Designing a minibinder against N(4)-acetylcytidine amidohydrolase

The target, N(4)-acetylcytidine amidohydrolase from Enterobacteriaceae: MQPNDITFFQRFQNDILAGRKTITIRDASESHFKAGDVLRVGRFEDDGYFCTIEVTGTSTVTLDTLNEKHAQQENMSLDELKRVIAEIYPNQTQFYVIDFKCL

The starting design, a helical minibinder of 90 residues: MSEEELFRMALQKARNLLGEEVAEKMRSIVREIVENFMKFYKRSPKLIARFLFNLMRKRVKEKGLEKEIGEEKLDRLMLIMQNLFRQAAN

Here is the predicted structure of the unmutated complex.
């Protein structure tokens, strides 16, 4: 069985399958993906495979360069997104946006 | 860092995210998560995060707190605690 390349919380599974969620924001430990990569996706909770995605683009952001597209994808206001990211990743200044589509 | 120090830091993160009243309802859960982290993190560092977050969800459900916290905030708390634990392990 091939290992999963990336995981998401289970509550995102349906949004990913429906194409409603098409980005994720990660720290440097997941900064190695490139456009064209084809990734096996698992649930964080049980590592169960649920779909395959293609990376369609990658970019870097800081708290100052996060924008409304990022916030809309995370279902929160831009101000709240900035606060959440700062809470989760204190002392980190650069984050990695992975754009993707479900195959 | 001692277990008690880590517990106090983790509980403060819960207060900041959830407010005092909900964080107090979470006190025993937060303590159990910290205790399990301290006991097991050297043995299975990759698996401990999955185990701890599944345990936290289970305890939140058992106490009937799921709707009061909400899935999004619970996920945020888990990520905040994961980063705190990673710092403590260094």
């Amino acid at each position: 069985m091939q290992p999963n390349d990336i995981t998401f919380f289970q509550r995102f599974q349906n949004d990913i399958l429906a194409g409603r969620k098409t980005i994720t924001i990660r720290d440097a430990s997941e900064s190695h993906f490139k456009a064209g990569d084809v990734l096996r996706v698992g649930r964080f909770e049980d590592d169960g495979y649920f779909c395959t995605i293609e990376v369609t683009g990658t970019s870097t952001v800081t708290l100052d360069t996060l924008n409304e597209k990022h916030a809309q994808q995370e279902n929160m206001s831009l101000d709240e997104l900035k606060r959440v990211i700062a809470e989760i990743y204190p002392n980190q200044t650069q984050f990695y946006v992975i754009d993707f589509k479900c195959l | 860092m001692s277990e008690e120090e880590l517990f106090r830091m983790a509980l403060q993160k819960a207060r900041n995210l959830l407010g005092e009243e909900v964080a107090e309802k979470m006190r025993s859960i937060v303590r159990e998560i910290v205790e399990n982290f301290m006991k097991f993190y050297k043995r299975s560092p990759k698996l401990i995060a999955r185990f701890l977050f599944n345990l936290m969800r289970k305890r939140v459900k058992e106490k009937g707190l799921e709707k009061e916290i909400g899935e999004e905030k619970l996920d945020r708390l888990m990520l905040i605690m994961q980063n705190l634990f990673r710092q403590a392990a260094n």

The site on the target includes the aromatic residues F9, F44 and Y89 and the nonpolar M76, V84 and I88. Its charged residues are mostly acidic (D27, E45, D46 and D47 in loops, E80 and E87 in helical structure), with R11 and R43 supplying positive charge.

All structures and changes in binding described here are computed, and none is measured. Each design adds substitutions to the baseline, meaning the best design so far, and is compared with it. The first baseline is the starting design, which cannot be placed reliably on the target.

1. The substitution is L17->H in binder helix 1, where the leucine has no assignable contacts. The variant's predicted affinity is similar to that of the baseline, which stays. H17 lies against target E87 and hydrogen-bonds to it, but that contact appears insufficient to improve this sequence.

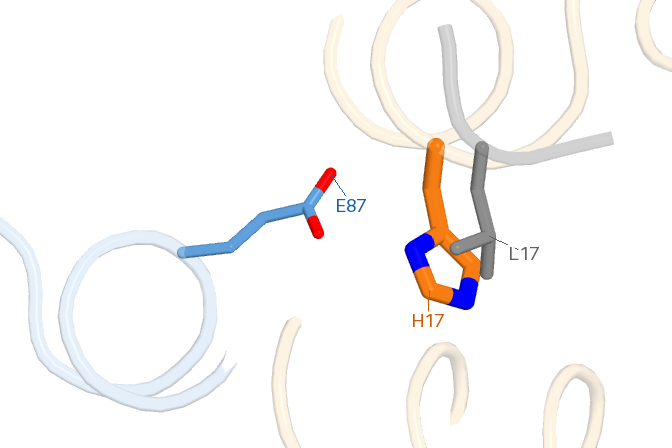
L17->H beside target E87, with the old side chain gray, the new one orange and target residues blue. Dashes in these pictures mark polar contacts in a single prediction; the text counts only contacts that most of the models share.

2. This design combines F53->V in helix 3 with E71->Q and I80->V in helix 5, again with no known prior contacts. With these in place, predicted binding falls. The variant has no dependable position on the target either, so contacts cannot explain the decline.

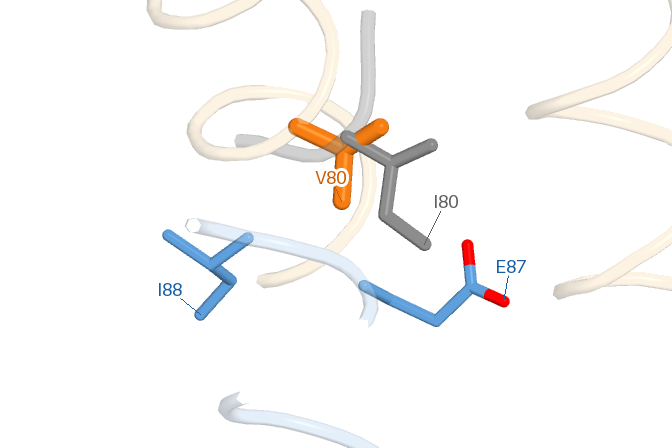
I80->V with target E87 and I88.

3. R50->H and R76->M replace arginines in helices 3 and 5 whose partners are undefined. In this binder, the pair is predicted to reduce binding. The complex remains uncertain, though removing two positive charges could plausibly weaken attraction to an acidic site.

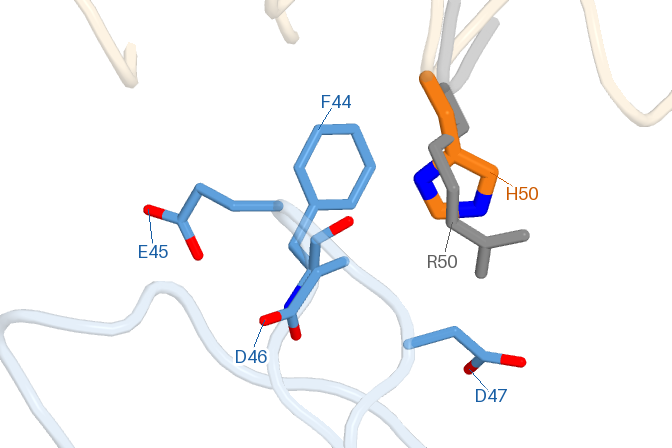
R50->H with target F44, E45, D46 and D47.

4. F53->Y adds a hydroxyl to a helix 3 ring with no established contacts. The modelled interface is likely better than the baseline's, and this design becomes the baseline. The binder now takes a definite position, with Y53 against target F9, F44 and E45. Tyrosine may suit this boundary between aromatic and charged surface because it offers both a ring and a polar tip, although no specific hydrogen bond is identified.

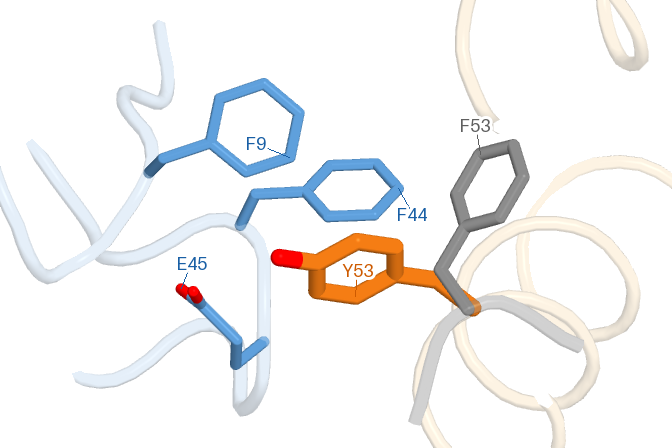
F53->Y with target F9, F44 and E45.

5. L17->H is now made alongside Y53, replacing a leucine that only grazes target E87. Once histidine is introduced, the binder is predicted to bind more tightly, and H17 joins the baseline. It rests on E87 and hydrogen-bonds to it, as in design 1. The same contact probably counts for more when the rest of the interface is settled, so a neutral substitution can deserve a second test.

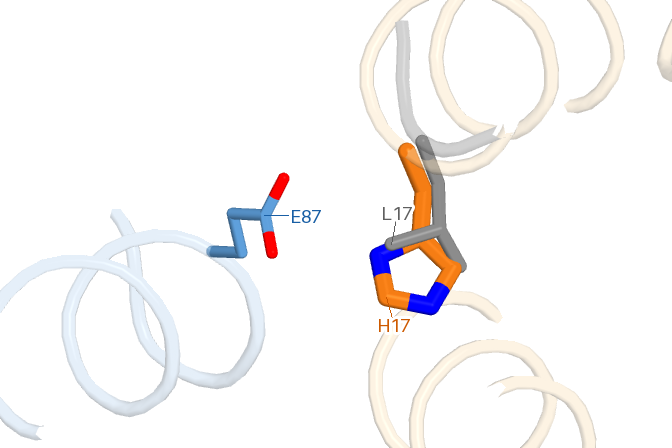
L17->H with target E87.

6. L11->F, V22->I and M78->L alter helices 1, 2 and 5, at positions without consistent target contact. The variant's predicted affinity is lower than the baseline's. F11 and I22 stay off the interface, while L78 reaches target F9 and F44. That added contact does not explain the loss, and this design alone cannot assign it to one substitution.

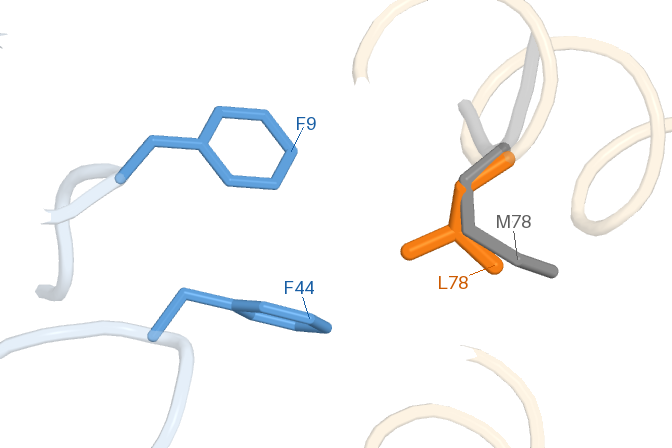
M78->L with target F9 and F44.

7. E71->F, R76->E and L79->P all fall in helix 5. Binder E71 touches target R11, R76 lies on target M76 and V84 and forms a salt bridge with target E80, and L79 contacts target F9 and I88. With these substitutions in place, predicted binding falls sharply. No reliable complex remains. Glutamate at 76 would face a like charge, and proline, lacking a backbone NH, tends to disrupt a helix, so either could be responsible.

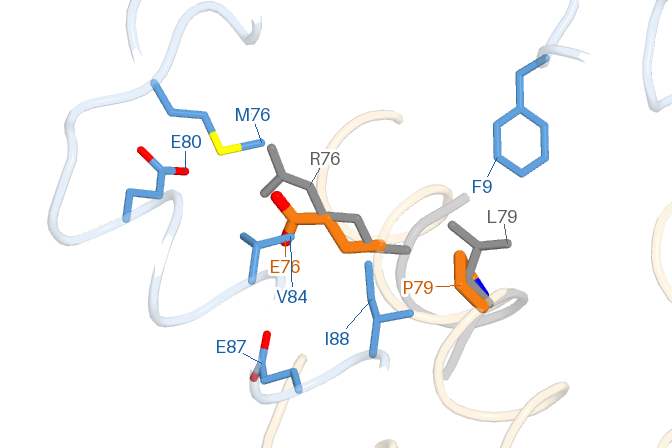
R76->E and L79->P, overlaid on the earlier design's pose, with target F9, M76, E80, V84, E87 and I88.

8. H17->L and E72->D replace the hydrogen-bond partner of target E87 and a glutamate resting against target R11. Together they are predicted to reduce binding greatly, and the binder's position becomes uncertain. Design 4 also has L17 yet docks clearly, which implicates E72->D. Aspartate keeps the charge, but its shorter reach and weaker preference for helices may matter here.

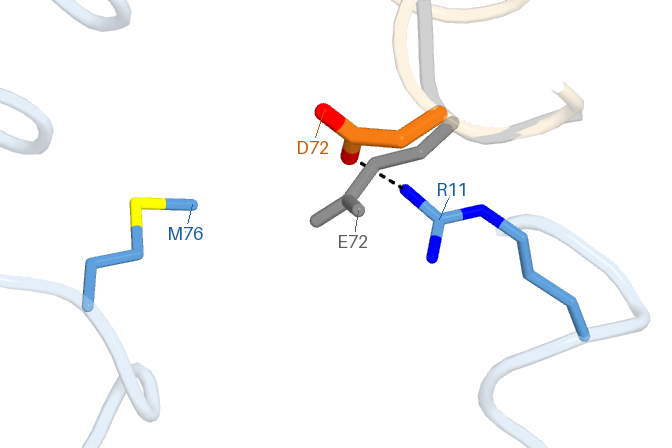
E72->D with target R11 and M76.

9. The substitutions are R50->K, D75->G and I80->R. Binder R50 lies along target E45, D46 and D47, forming a salt bridge with D47 and a hydrogen bond to the F44 backbone. Binder D75 touches target F9 and pairs with R11, while I80 sits on target E87 and I88. The modelled interface is likely far worse than the baseline's, with no trustworthy arrangement to inspect. Each change is suspect: lysine offers fewer hydrogen-bonding options, glycine removes a salt bridge, and arginine puts charge beside I88.

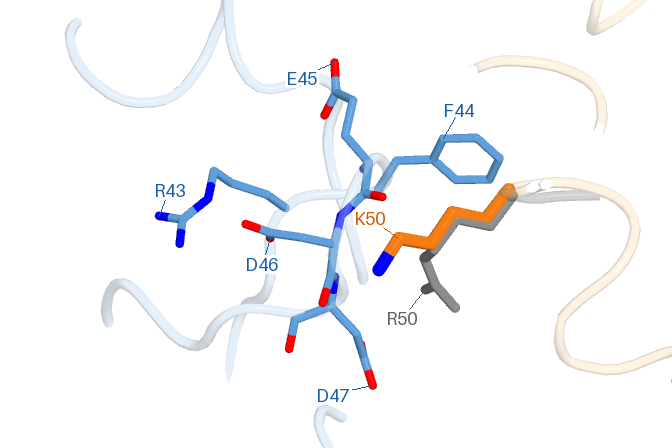
R50->K, overlaid on the earlier design's pose, with target R43 through D47.

10. R50->F alone replaces the arginine that engages the target loop from F44 to D47. Once it is made, the binder is expected to bind much more loosely, and it loses its defined placement. Phenylalanine can supply neither the salt bridge nor the backbone hydrogen bond, suggesting that bulk cannot stand in for arginine's polar chemistry.

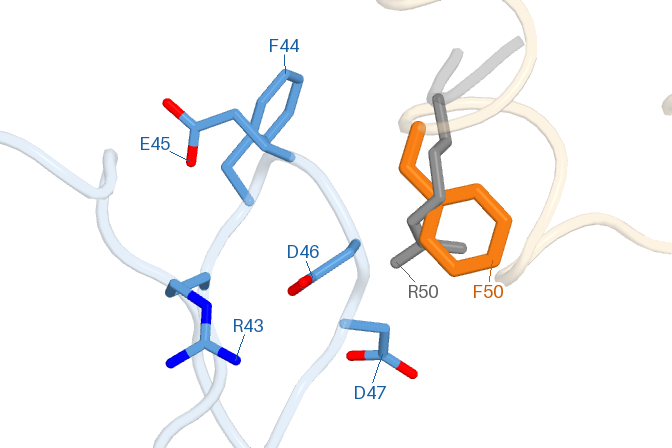
R50->F with target R43 through D47.

11. M78->L is tested by itself, at a methionine with no regular target partner. The variant's predicted affinity is lower than the baseline's. L78 again meets target F9 and F44, so the contacts leave the loss unexplained. This substitution could account for design 6, and it shows that added hydrophobic contact need not improve a design.

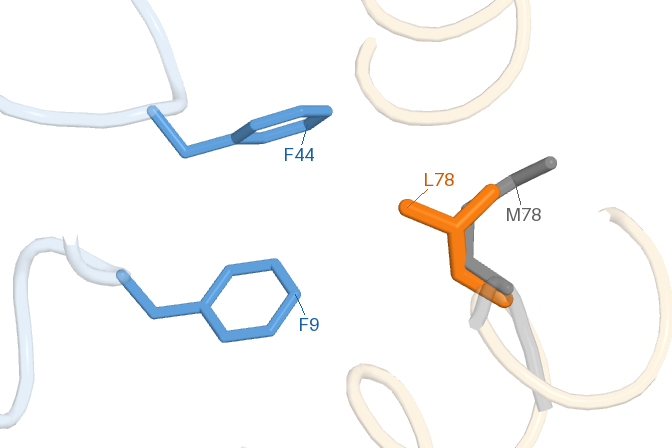
M78->L beside target F9 and F44.

12. R57->H, E71->Q and I80->V change a salt bridge partner of target E45, a neighbor of target R11, and the residue covering target E87 and I88. With all three in place, predicted binding drops steeply, and the complex is no longer well defined. A shorter, mostly neutral histidine probably loses the salt bridge, and valine may cover I88 less well, but their shares cannot be separated.

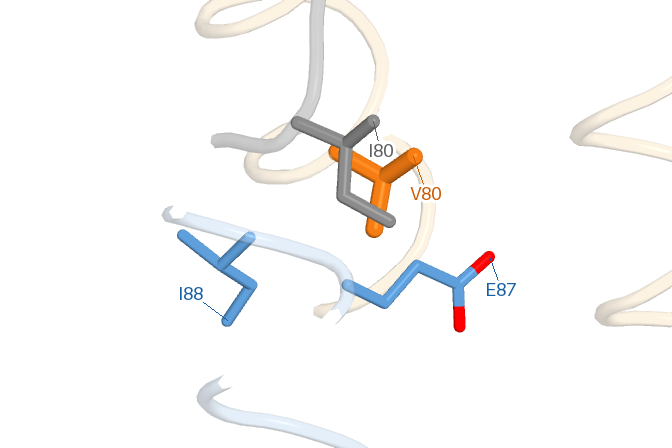
I80->V beside target E87 and I88.

13. R57->K, E71->W and L79->Y act on residues that contact target E45, R11, and the F9 and I88 pair, respectively. In this binder, they are predicted to reduce binding. K57 keeps the salt bridge and Y79 keeps both partners, while W71 loses touch with R11. Tyrosine may fit less comfortably than leucine, or tryptophan may be left exposed, though neither is tested alone.

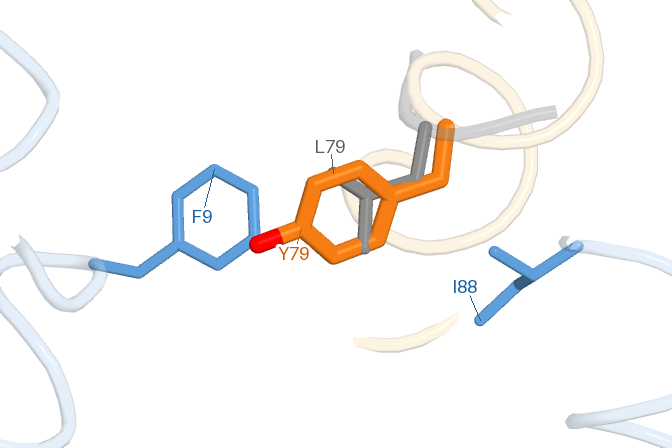
L79->Y with target F9 and I88.

14. L11->F by itself enlarges a helix 1 residue that makes no sustained target contact. The modelled interface is likely about equal to the baseline's, and L11 stays. F11 also finds no partner on the target, consistent with a position that contributes little to recognition.

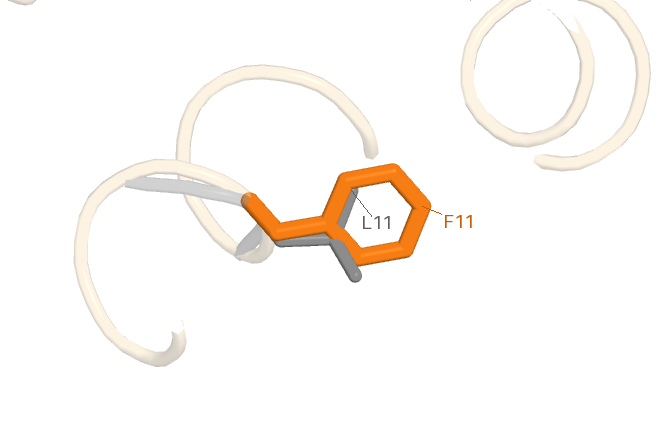
L11->F, with no target residue near enough to draw.

15. N83->V replaces a helix 5 asparagine that hydrogen-bonds to the backbone of target I88. Once valine is introduced, the binder is predicted to bind about as before, so the baseline keeps N83. V83 gives up the hydrogen bond and leans on target Y89, perhaps a roughly even exchange of polar for nonpolar contact.

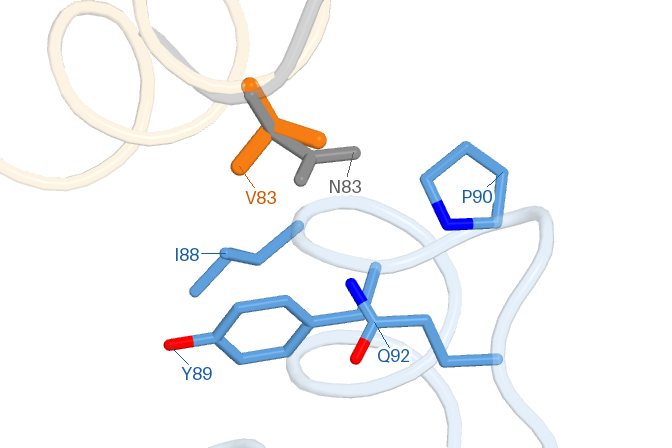
N83->V with target I88, Y89, P90 and Q92.

16. This design combines Y41->R in a binder loop with M78->L and R86->K. Of the old residues, only R86 consistently engages the target, through a salt bridge with D27. The variant's predicted affinity is higher, and all three substitutions enter the baseline. K86 retains the bridge, L78 contacts target F9 and F44, and R41 has no stable partner. Since M78->L alone is unfavorable, the gain presumably depends on one or both companions, but the contacts do not show how.

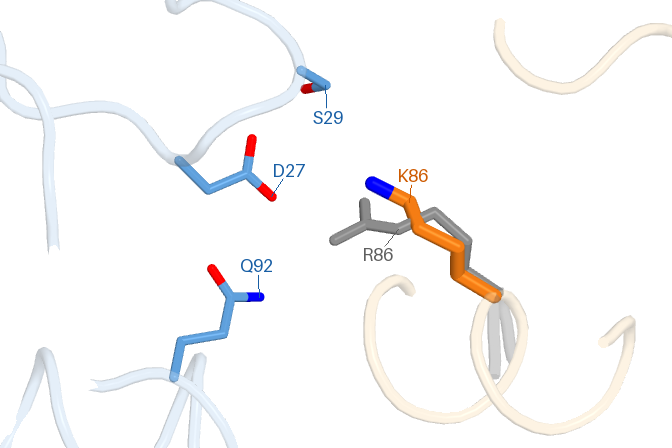
R86->K with target D27, S29 and Q92.

17. L47->K changes a helix 3 residue outside the interface, and E71->Q changes one that touches target R11 but also lies near the like charge of target E45. With both in place, predicted binding rises greatly, making this the baseline. Neither new residue holds a target contact, but binder A49 now meets target F44 and N83 meets target Y89. Less repulsion and a more positive binder may allow closer seating. E71->Q also appears in the unfavorable designs 2 and 12, and neither substitution can be credited alone.

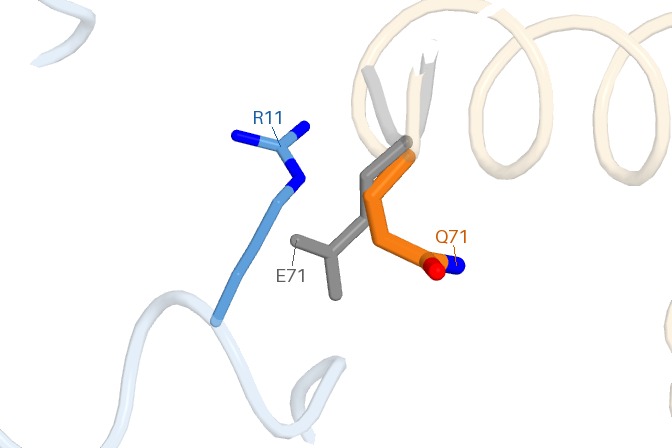
E71->Q with target R11.

18. The substitutions are H17->L, R43->K and L78->F. H17 hydrogen-bonds to target E87, the binder's loop residue R43 has no lasting contact, and L78 touches target F9 and F44. In this binder, the set leaves predicted binding about unchanged and is not kept. L17 only brushes E87, K43 stays free, and F78 touches only F44. Binder D75 and R76 are no longer close to the like charges of target E45 and R11, respectively, which may offset the lost contacts.

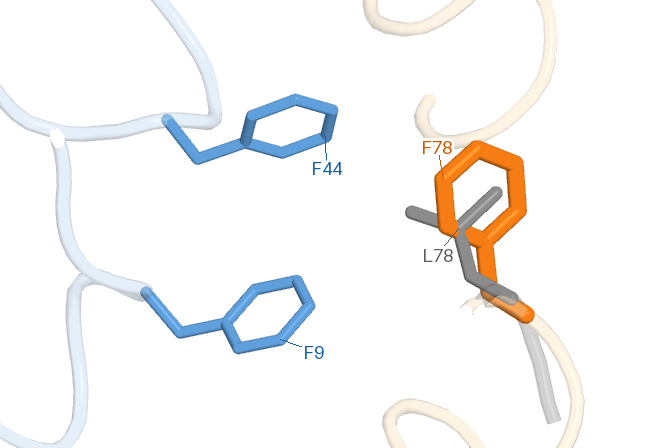
L78->F with target F9 and F44.

The best design overall is design 17, predicted to bind far better than the start. It carries L17->H, Y41->R, L47->K, F53->Y, E71->Q, M78->L and R86->K.

Its sequence: MSEEELFRMALQKARNHLGEEVAEKMRSIVREIVENFMKFRKRSPKKIARFLYNLMRKRVKEKGLEKEIGQEKLDRLLLIMQNLFKQAAN

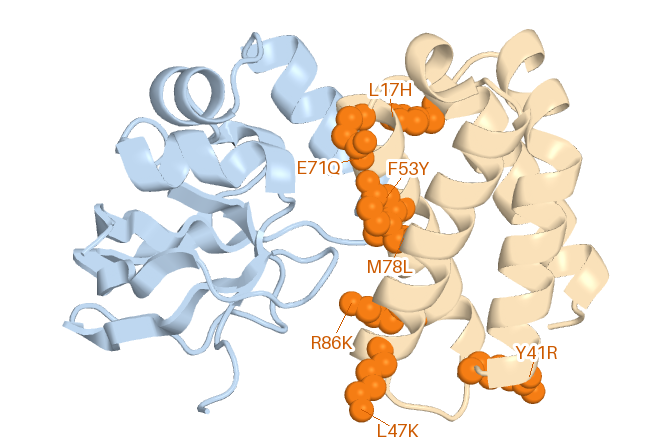
The final complex, with the target pale blue, the binder pale orange and side chains that differ from the start as orange spheres.

The predictions favor a binder that covers the target's nonpolar patch with helices 3 and 5. Tyrosine at binder position 53, against target F9, F44 and E45, has direct support from a single substitution. Binder A49, L79 and I80 add aliphatic contact with target F44, F9 and I88. L78 joins them, but appears in an improved design only alongside other changes. Position 83, beside target I88 and Y89, accepts asparagine or valine.

Around this patch, the predictions favor matched polar groups. Arginine at binder position 50 engages target D47 and the F44 backbone, while N54 hydrogen-bonds to the target E45 backbone. Binder R76 pairs with target E80, and lysine or arginine at 86 pairs with target D27. Histidine at 17 hydrogen-bonds to target E87, with a benefit that depends on context. The acidic binder residues E72 and D75 suit target R11, while elsewhere the favored combinations make the binder more positive.

The predictions argue most directly against phenylalanine at 50 and a shortened acid at 72. On the less certain evidence of grouped substitutions, they also disfavor proline or glycine in helix 5, loss of positive charge at 57 or 76, a bulky ring at 79, and a smaller or charged side chain at 80.